Mutations in a nanobody designed against a Saganbacteria nucleotidyltransferase domain protein

A tryptophan on a helix marks the site addressed here, on a polymerase beta nucleotidyltransferase domain-containing protein from Saganbacteria. The site also includes a tyrosine and several aspartates. All structures are predicted, and every binding outcome is inferred from them rather than measured.

Target sequence: MRSAMIADEKTIKNSIEFIKDKISPEKIYLFGSYAKGNPTAASDLDFLIIKTTTLPKHKRAWPLYSLDKSKKIGFPIGIDFIVYTPEEFNIQINEPNSLAGEVARTGKLLYERK

Starting nanobody: EVQLVESGGGLVQPGGSLRLSCAASGSTSSIKAKAWYRQAPGKGRELVAGITRYGSTPYADSVKGRFTISRDNAKNTLYLQMNSLRPEDTAVYYCAFGLRASFRERAMDYWGQGTLVTVSS

Computed backbone of the complex, before any changes:
């Protein structure tokens, strides 16, 4: 049985600082149940991260899923890190069933580089 | 539910290669994380490599560049290609699937029985 814990504001803030430190993104969106305001103890934190990069999709979030470093956040819950380029996000935002479209409708922009 | 069966373990000389397979049966549509763990004698079980449903593939520092995790969704199978094997890679290797987006051991919901890999001359 996994820990029944809903992430608080401090956990979300720490996650944002962790993402900024590891991959220096342009934007970070929160989406899913936490963005909609109805998380349960079974809910993962969901972040869509916008970062200019030439890395293939499977390597982009590698520093965030680093097995040794992910333990330093101390989250008892799951966290999804999804990284799109700005172009990928802008192309997909108009697709009705895309992740980018969902984030546009129900997500929250939590960080944007100046 | 989901049942996992590993295969491909065995005895191999240092510098050799092995390919582990993890066959899953049951519905895997809700699985958010898939991973390989290993446990050497007298030690705790440690994460080796993972793959998220969005395709991110983190690795333990000790195996980066030598091991490759991959999947074949049509065959419902997870793989671990292990190259340049060393004696310290000797362990029982476990396949694990989780319903949460986490590679913490306690977050994994389904486990295989394990397959033994021995790296020795």
């Amino acid at each position: 049985m996994r820990s029944a814990m809903i992430a608080d504001e401090k956990t979300i803030k720490n996650s944002i600082e962790f993402i900024k430190d590891k991959i220096s993104p342009e934007k970070i969106y929160l989406f899913g149940s936490y963005a909609k305001g109805n998380p349960t103890a079974a809910s993962d934190l969901d972040f869509l991260i916008i970062k200019t990069t030439t890395l293939p999709k499977h390597k982009r979030a590698w520093p965030l899923y680093s097995l040794d470093k992910s333990k330093k956040i101390g989250f008892p819950i799951g966290i999804d890190f999804i990284v799109y380029t700005p172009e990928e996000f802008n192309i997909q935002i108009n697709e009705p069933n895309s992740l980018a479209g969902e984030v546009a409708r129900t997500g929250k922009l939590l960080y944007e580089r100046k | 539910e989901v049942q996992l069966v590993e295969s491909g373990g065995g005895l191999v000389q240092p510098g050799g290669s092995l390919r582990l397979s993890c066959a899953a049966s049951g519905s895997t549509s809700s699985i958010k994380a898939k991973a390989w763990y290993r446990q050497a004698p007298g030690k705790g079980r440690e994460l080796v490599a993972g793959i998220t449903r969005y395709g991110s593939t983190p690795y333990a520092d000790s195996v980066k560049g030598r091991f490759t995790i991959s999947r074949d969704n049509a065959k419902n199978t997870l793989y671990l290609q292990m190259n340049s094997l060393r004696p310290e890679d000797t362990a029982v290797y476990y396949c694990a699937f989780g319903l949460r987006a986490s590679f913490r051991e306690r977050a994994m919901d389904y486990w295989g029985q394990g397959t033994l890999v021995t790296v020795s001359s």

Numbering runs sequentially along each chain, not by an antibody scheme. Initially, the nanobody's CDR2 loop lies against target Trp62 and Tyr65. Binder Lys32 and Arg100 form salt bridges with target Asp44, and binder Arg53 with target Asp80. Each variant is compared with its parent, the best design so far.

1. T57V, in CDR2, is predicted to weaken binding greatly. The backbone of binder Thr57 hydrogen-bonds to target His58 and Trp62, whereas the variant cannot be placed reliably. Valine retains those backbone groups, so the contacts do not explain the loss.

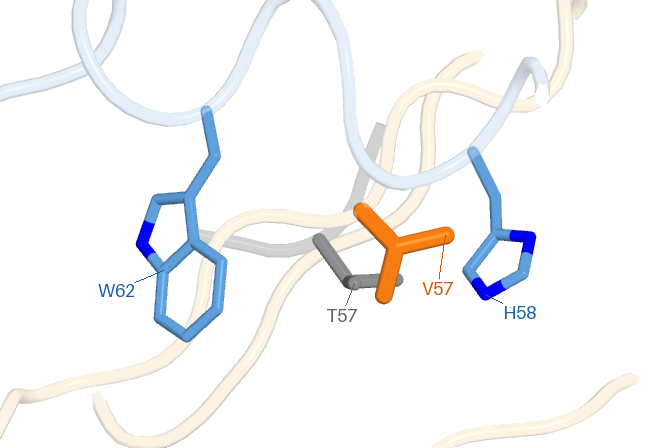
T57V beside target His58 and Trp62, with the old side chain gray, the new one orange and target residues blue. Only one of the repeated predictions is pictured each time, with dashes for its possible hydrogen bonds; the description keeps to bonds found in a majority of the models.

2. S102W, in CDR3, is strongly disfavored by the calculation. Binder Ser102 only grazes target Gly78, and with tryptophan no dependable complex emerges. There may be too little room for an indole against this target loop.

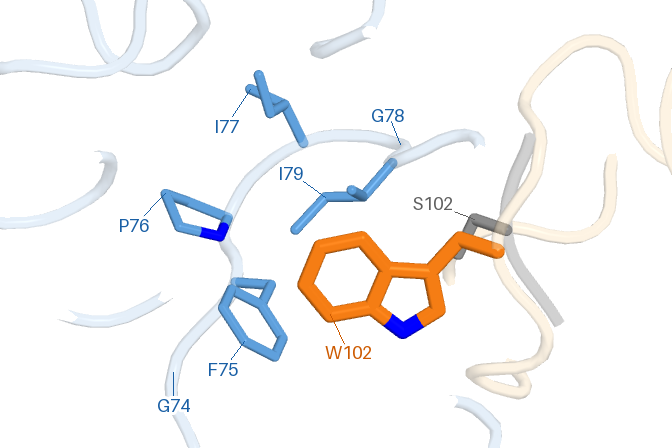
S102W and the target segment from Gly74 to Ile79.

3. With S56Q/R104G, computed binding goes down sharply. In the parent, CDR2 Ser56 rests on target Tyr65 and CDR3 Arg104 brushes target Phe75 and Pro76. The variant's placement is uncertain, and either mutation could be responsible.

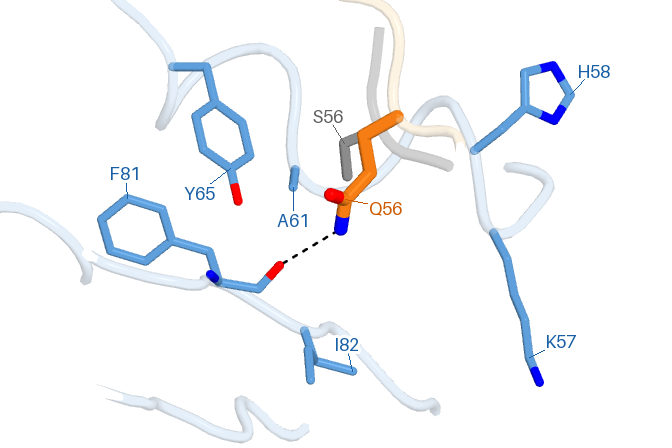
S56Q with target His58, Ala61 and Tyr65.

4. K32H/D109N is expected to hurt binding badly. CDR1 Lys32 pairs with target Asp44, and CDR3 Asp109 with target Arg2. Both replacements are largely neutral, so lost charge attraction may explain why no convincing complex is predicted.

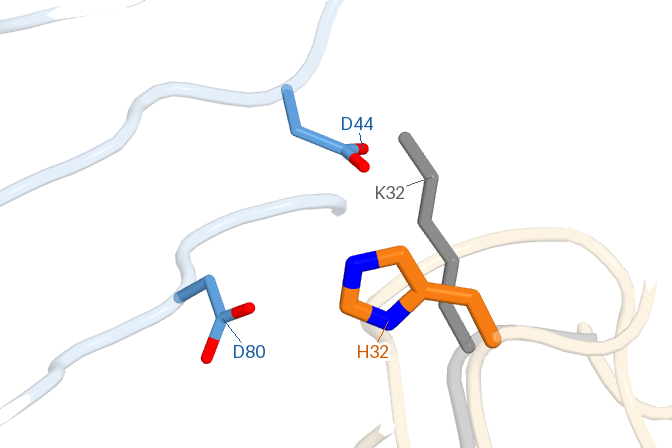
K32H near target Asp44 and Asp80.

5. R53K, in CDR2, is predicted to diminish binding severely. Binder Arg53 forms a salt bridge with target Asp80. Lysine keeps the charge but yields no reliable orientation, suggesting that arginine's reach or its broad guanidinium group matters.

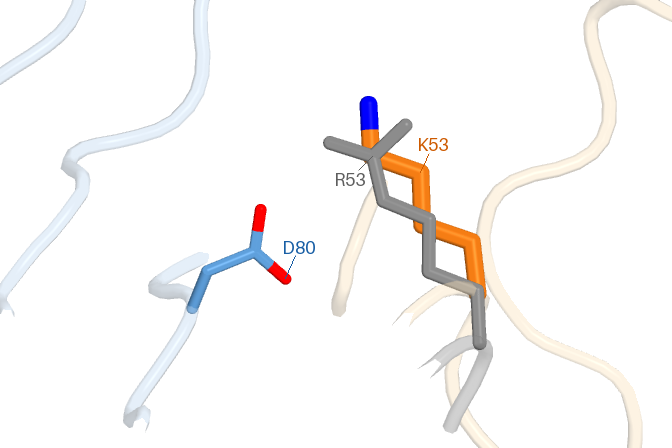
R53K and target Asp80.

6. G55R, in CDR2, sends computed binding far down. Binder Gly55 makes only glancing contact with target His58, and the variant has no well-defined placement. Arginine may crowd the interface or disturb a loop shape that glycine permits.

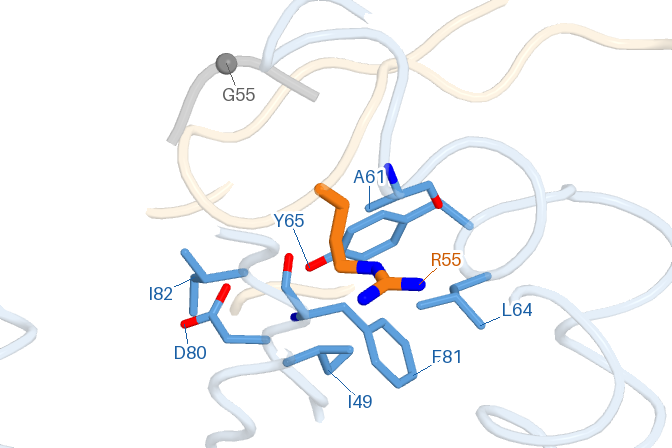
G55R laid onto the parent's pose, near target Ala61, Tyr65 and Phe81.

7. The calculation strongly disfavors G55R/S56N/T57N. This CDR2 stretch meets target His58, Trp62 and Tyr65 in the parent, but the variant's contacts cannot be trusted. G55R alone has a similar effect, so little can be concluded about the asparagines.

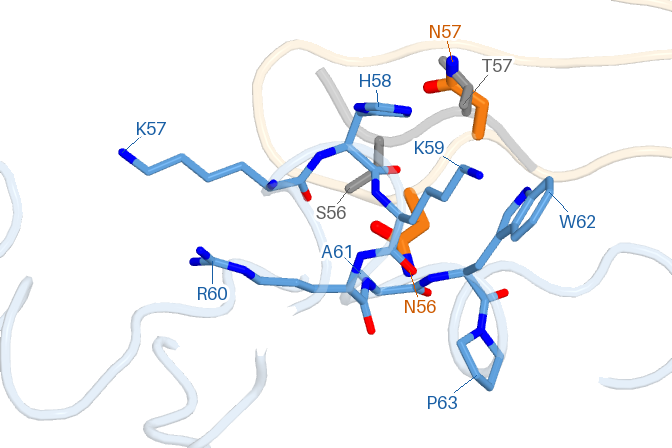
S56N/T57N overlaid on the parent's pose, beside target Lys57 through Pro63.

8. S56T/A107P is predicted to strengthen binding, and the variant becomes the parent. CDR2 Thr56 keeps serine's contact with target Tyr65 and adds target Ala61, plausibly through its extra methyl group. CDR3 Pro107 gives up alanine's backbone hydrogen bond to target Arg2, which also loses its salt bridge to binder Asp109. However, binder Arg104 now engages target Leu67 and the Tyr65 backbone, while binder Glu105 pairs with target Lys69. Proline may reshape CDR3, although neither mutation is tested alone.

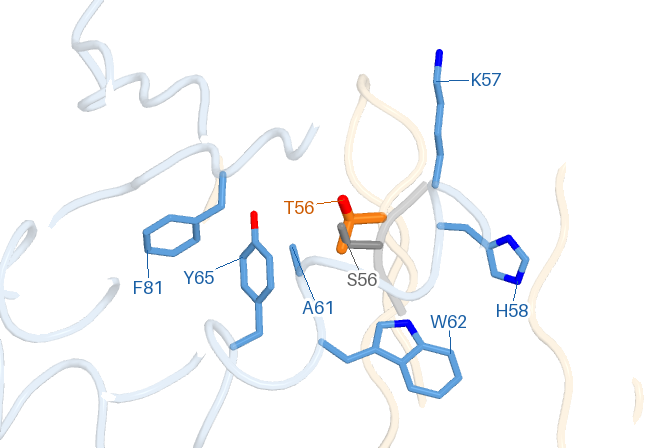
S56T among target Ala61, Trp62 and Tyr65.

9. R100Y, in CDR3, is expected to hurt binding. Tyrosine still lies against target Ala42 and, like binder Arg106, gains contact with target Ile77. Arginine's hydrogen bonds to the target backbone at Ala41 and Ala42 disappear, and the added packing apparently fails to compensate.

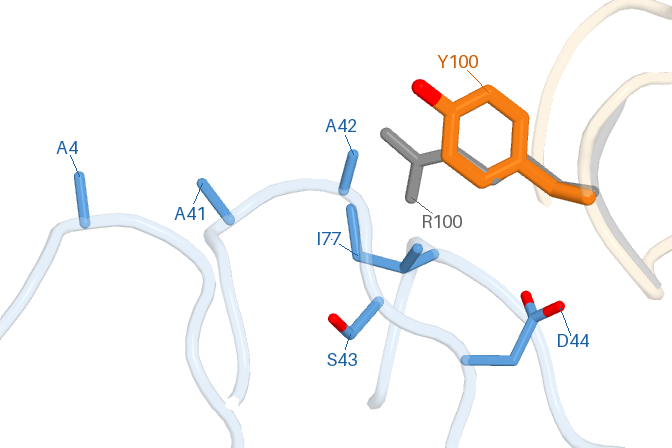
R100Y with target Ala41, Ala42 and Ile77.

10. P58G, in CDR2, is predicted to boost binding and is carried forward. Proline sits against target Tyr65, while glycine merely skims target Trp62. That tryptophan exchanges its contacts with binder Thr57 and Tyr59 for packing with binder Thr56 and Phe103. Removing the rigid ring probably lets neighboring residues settle around it.

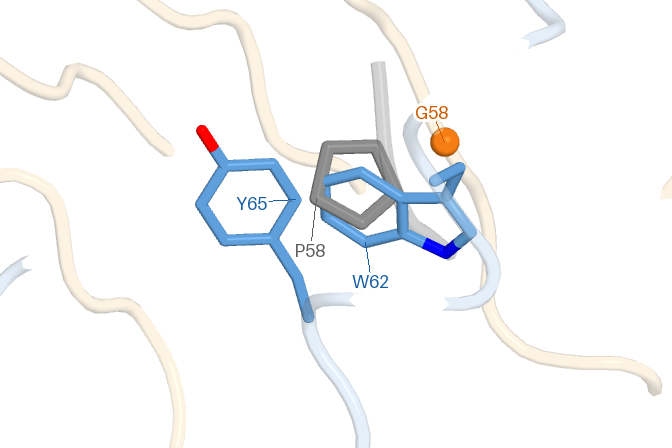
P58G beside target Trp62 and Tyr65.

11. With R100I, computed binding goes down. The parent's arginine hydrogen-bonds to the target Ala41 backbone and pairs with target Asp44, whereas isoleucine just contacts target Gly78. The backbone hydrogen bond between binder Ala101 and target Ile79 also disappears. As with tyrosine, packing seems a poor substitute for polar bonds here.

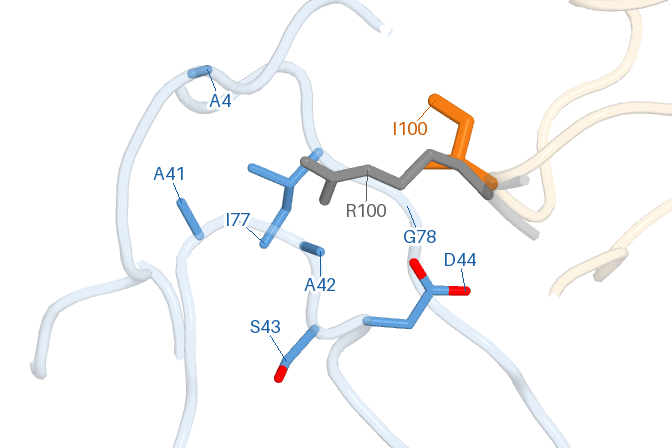
R100I near target Ala41, Asp44 and Gly78.

12. F103L/R104Y, in CDR3, is predicted to weaken binding substantially. Binder Phe103 nestles against target Trp62 and Tyr65, and binder Arg104 against target Leu67. The variant has no credible placement. Lost aromatic packing is one possible cause, but the two mutations cannot be separated.

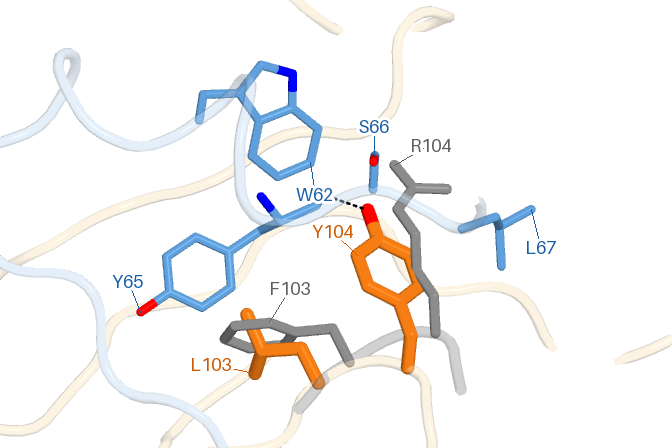
F103L/R104Y with target Trp62, Tyr65 and Leu67.

13. K32R/Y54F/R100N is strongly favored by the calculation and gives the new parent. Where binder Lys32 pairs only with target Asp44, arginine also reaches target Asp46 and Asp80. CDR2 Phe54 retains tyrosine's packing on target Asp80 and Ile82 and adds target Phe31 and Leu99, a nonpolar patch that may suit a ring without a hydroxyl. Binder Asn100 trades the salt bridge to target Asp44 for hydrogen bonds with target Arg2, Asp44 and the Ala42 backbone. Binder Arg106 gains contacts with target Ser3 and Ile77, and binder Asp109 again pairs with target Arg2. The credit belongs to the mutations jointly.

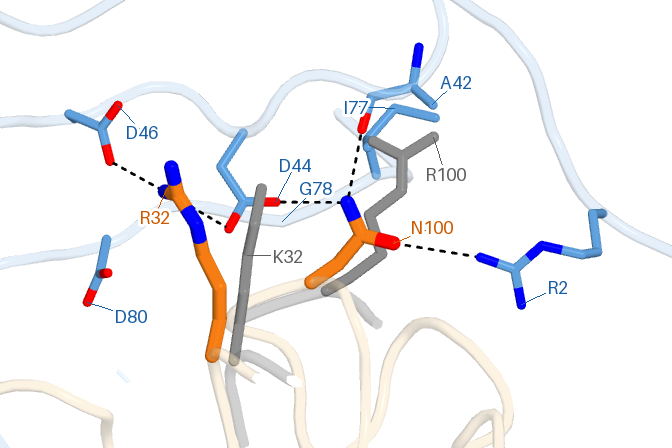
K32R/R100N among target Arg2, Asp44, Asp46 and Asp80.

14. N100R/R104Y is predicted to diminish binding greatly. Binder Tyr104 keeps arginine's partners, target Tyr65 and Leu67, and adds target Ser66 and Ser70. Binder Arg100 recovers its salt bridge to target Asp44. Yet target Arg2 loses its bonds to binder positions 100 and 109, and contacts with target Ser3 and Phe31 lapse. An arginine at 100 may be unwelcome near target Arg2 and binder Arg32, though R104Y could also contribute.

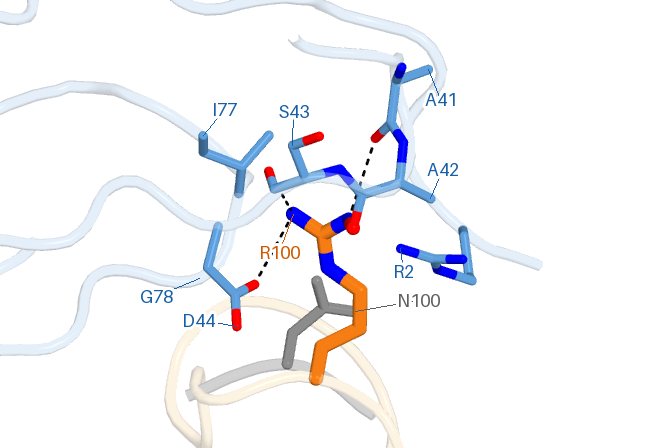
N100R beside target Arg2, Ala42 and Asp44.

15. Computed binding goes down steeply with G58R/N100R. The mutations replace the small binder residue beside target Trp62 and the asparagine linking target Arg2 and Asp44, leaving no trustworthy model of the complex. Added bulk or positive charge at either position could be the cause.

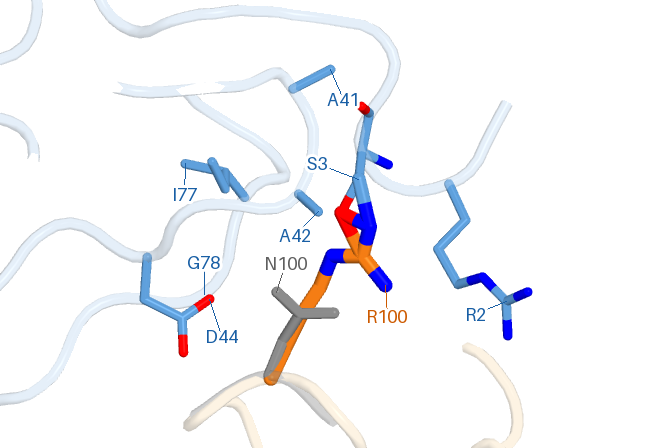
N100R with target Arg2, Ser3 and Asp44.

16. F54W/N100R/R106M is expected to hurt binding severely. Binder Trp54 retains target Asp80, Ile82 and Leu99 as partners but loses target Phe31. Binder Arg100 bonds to the target backbone but lacks asparagine's hydrogen bonds to target Arg2 and Asp44. Binder Met106 stays on target Ile77 and removes a like charge near target Arg2, at the cost of a hydrogen bond to target Ser3. New contacts from binder Glu105 to target Lys69 and Ser70 apparently do not compensate. N100R recurs in variants 14 to 16, which makes it suspect, but it is never isolated.

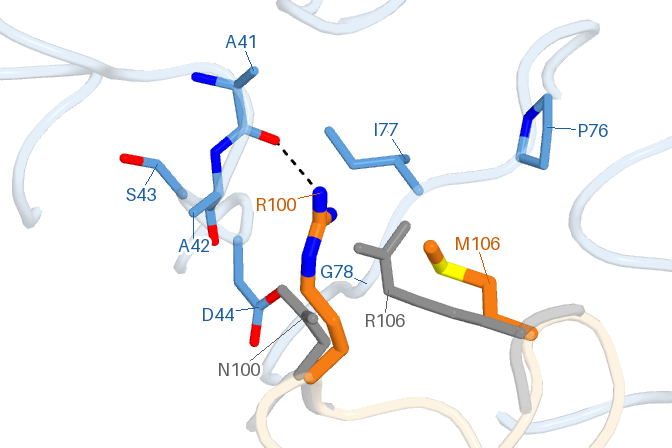
N100R/R106M near target Ala42, Asp44 and Ile77.

The best design overall is variant 13, which carries K32R/Y54F/S56T/P58G/R100N/A107P and is predicted to bind far more strongly than the starting nanobody.

Final sequence: EVQLVESGGGLVQPGGSLRLSCAASGSTSSIRAKAWYRQAPGKGRELVAGITRFGTTGYADSVKGRFTISRDNAKNTLYLQMNSLRPEDTAVYYCAFGLNASFRERPMDYWGQGTLVTVSS

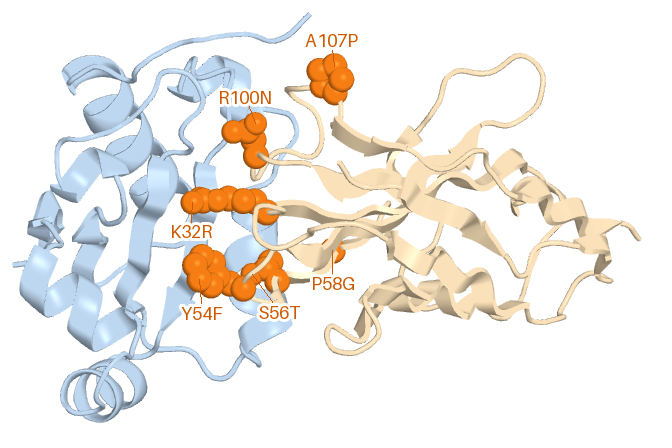
The final complex, with the target pale blue, the binder pale orange and side chains that differ from the start as orange spheres.

The predictions favor a binder that meets target Asp44, Asp46 and Asp80 with arginines at positions 32 and 53. Binder position 100 appears to need a side chain that hydrogen-bonds to the target loop around Ala42, with asparagine preferred in the final context. The favored packing places binder Phe54 on target Phe31, Ile82 and Leu99, and binder Thr56 and Phe103 around target Trp62, with glycine at binder position 58. Backbone hydrogen bonds from binder Thr57 and Ala101, and salt bridges from binder Glu105 and Asp109, support this arrangement.

The calculations disfavor lysine at binder position 53, arginine at 55, valine at 57, tyrosine or isoleucine at 100, and tryptophan at 102. Evidence against removing Phe103 or Arg104, or restoring Arg100, comes only from combined mutations and is less certain.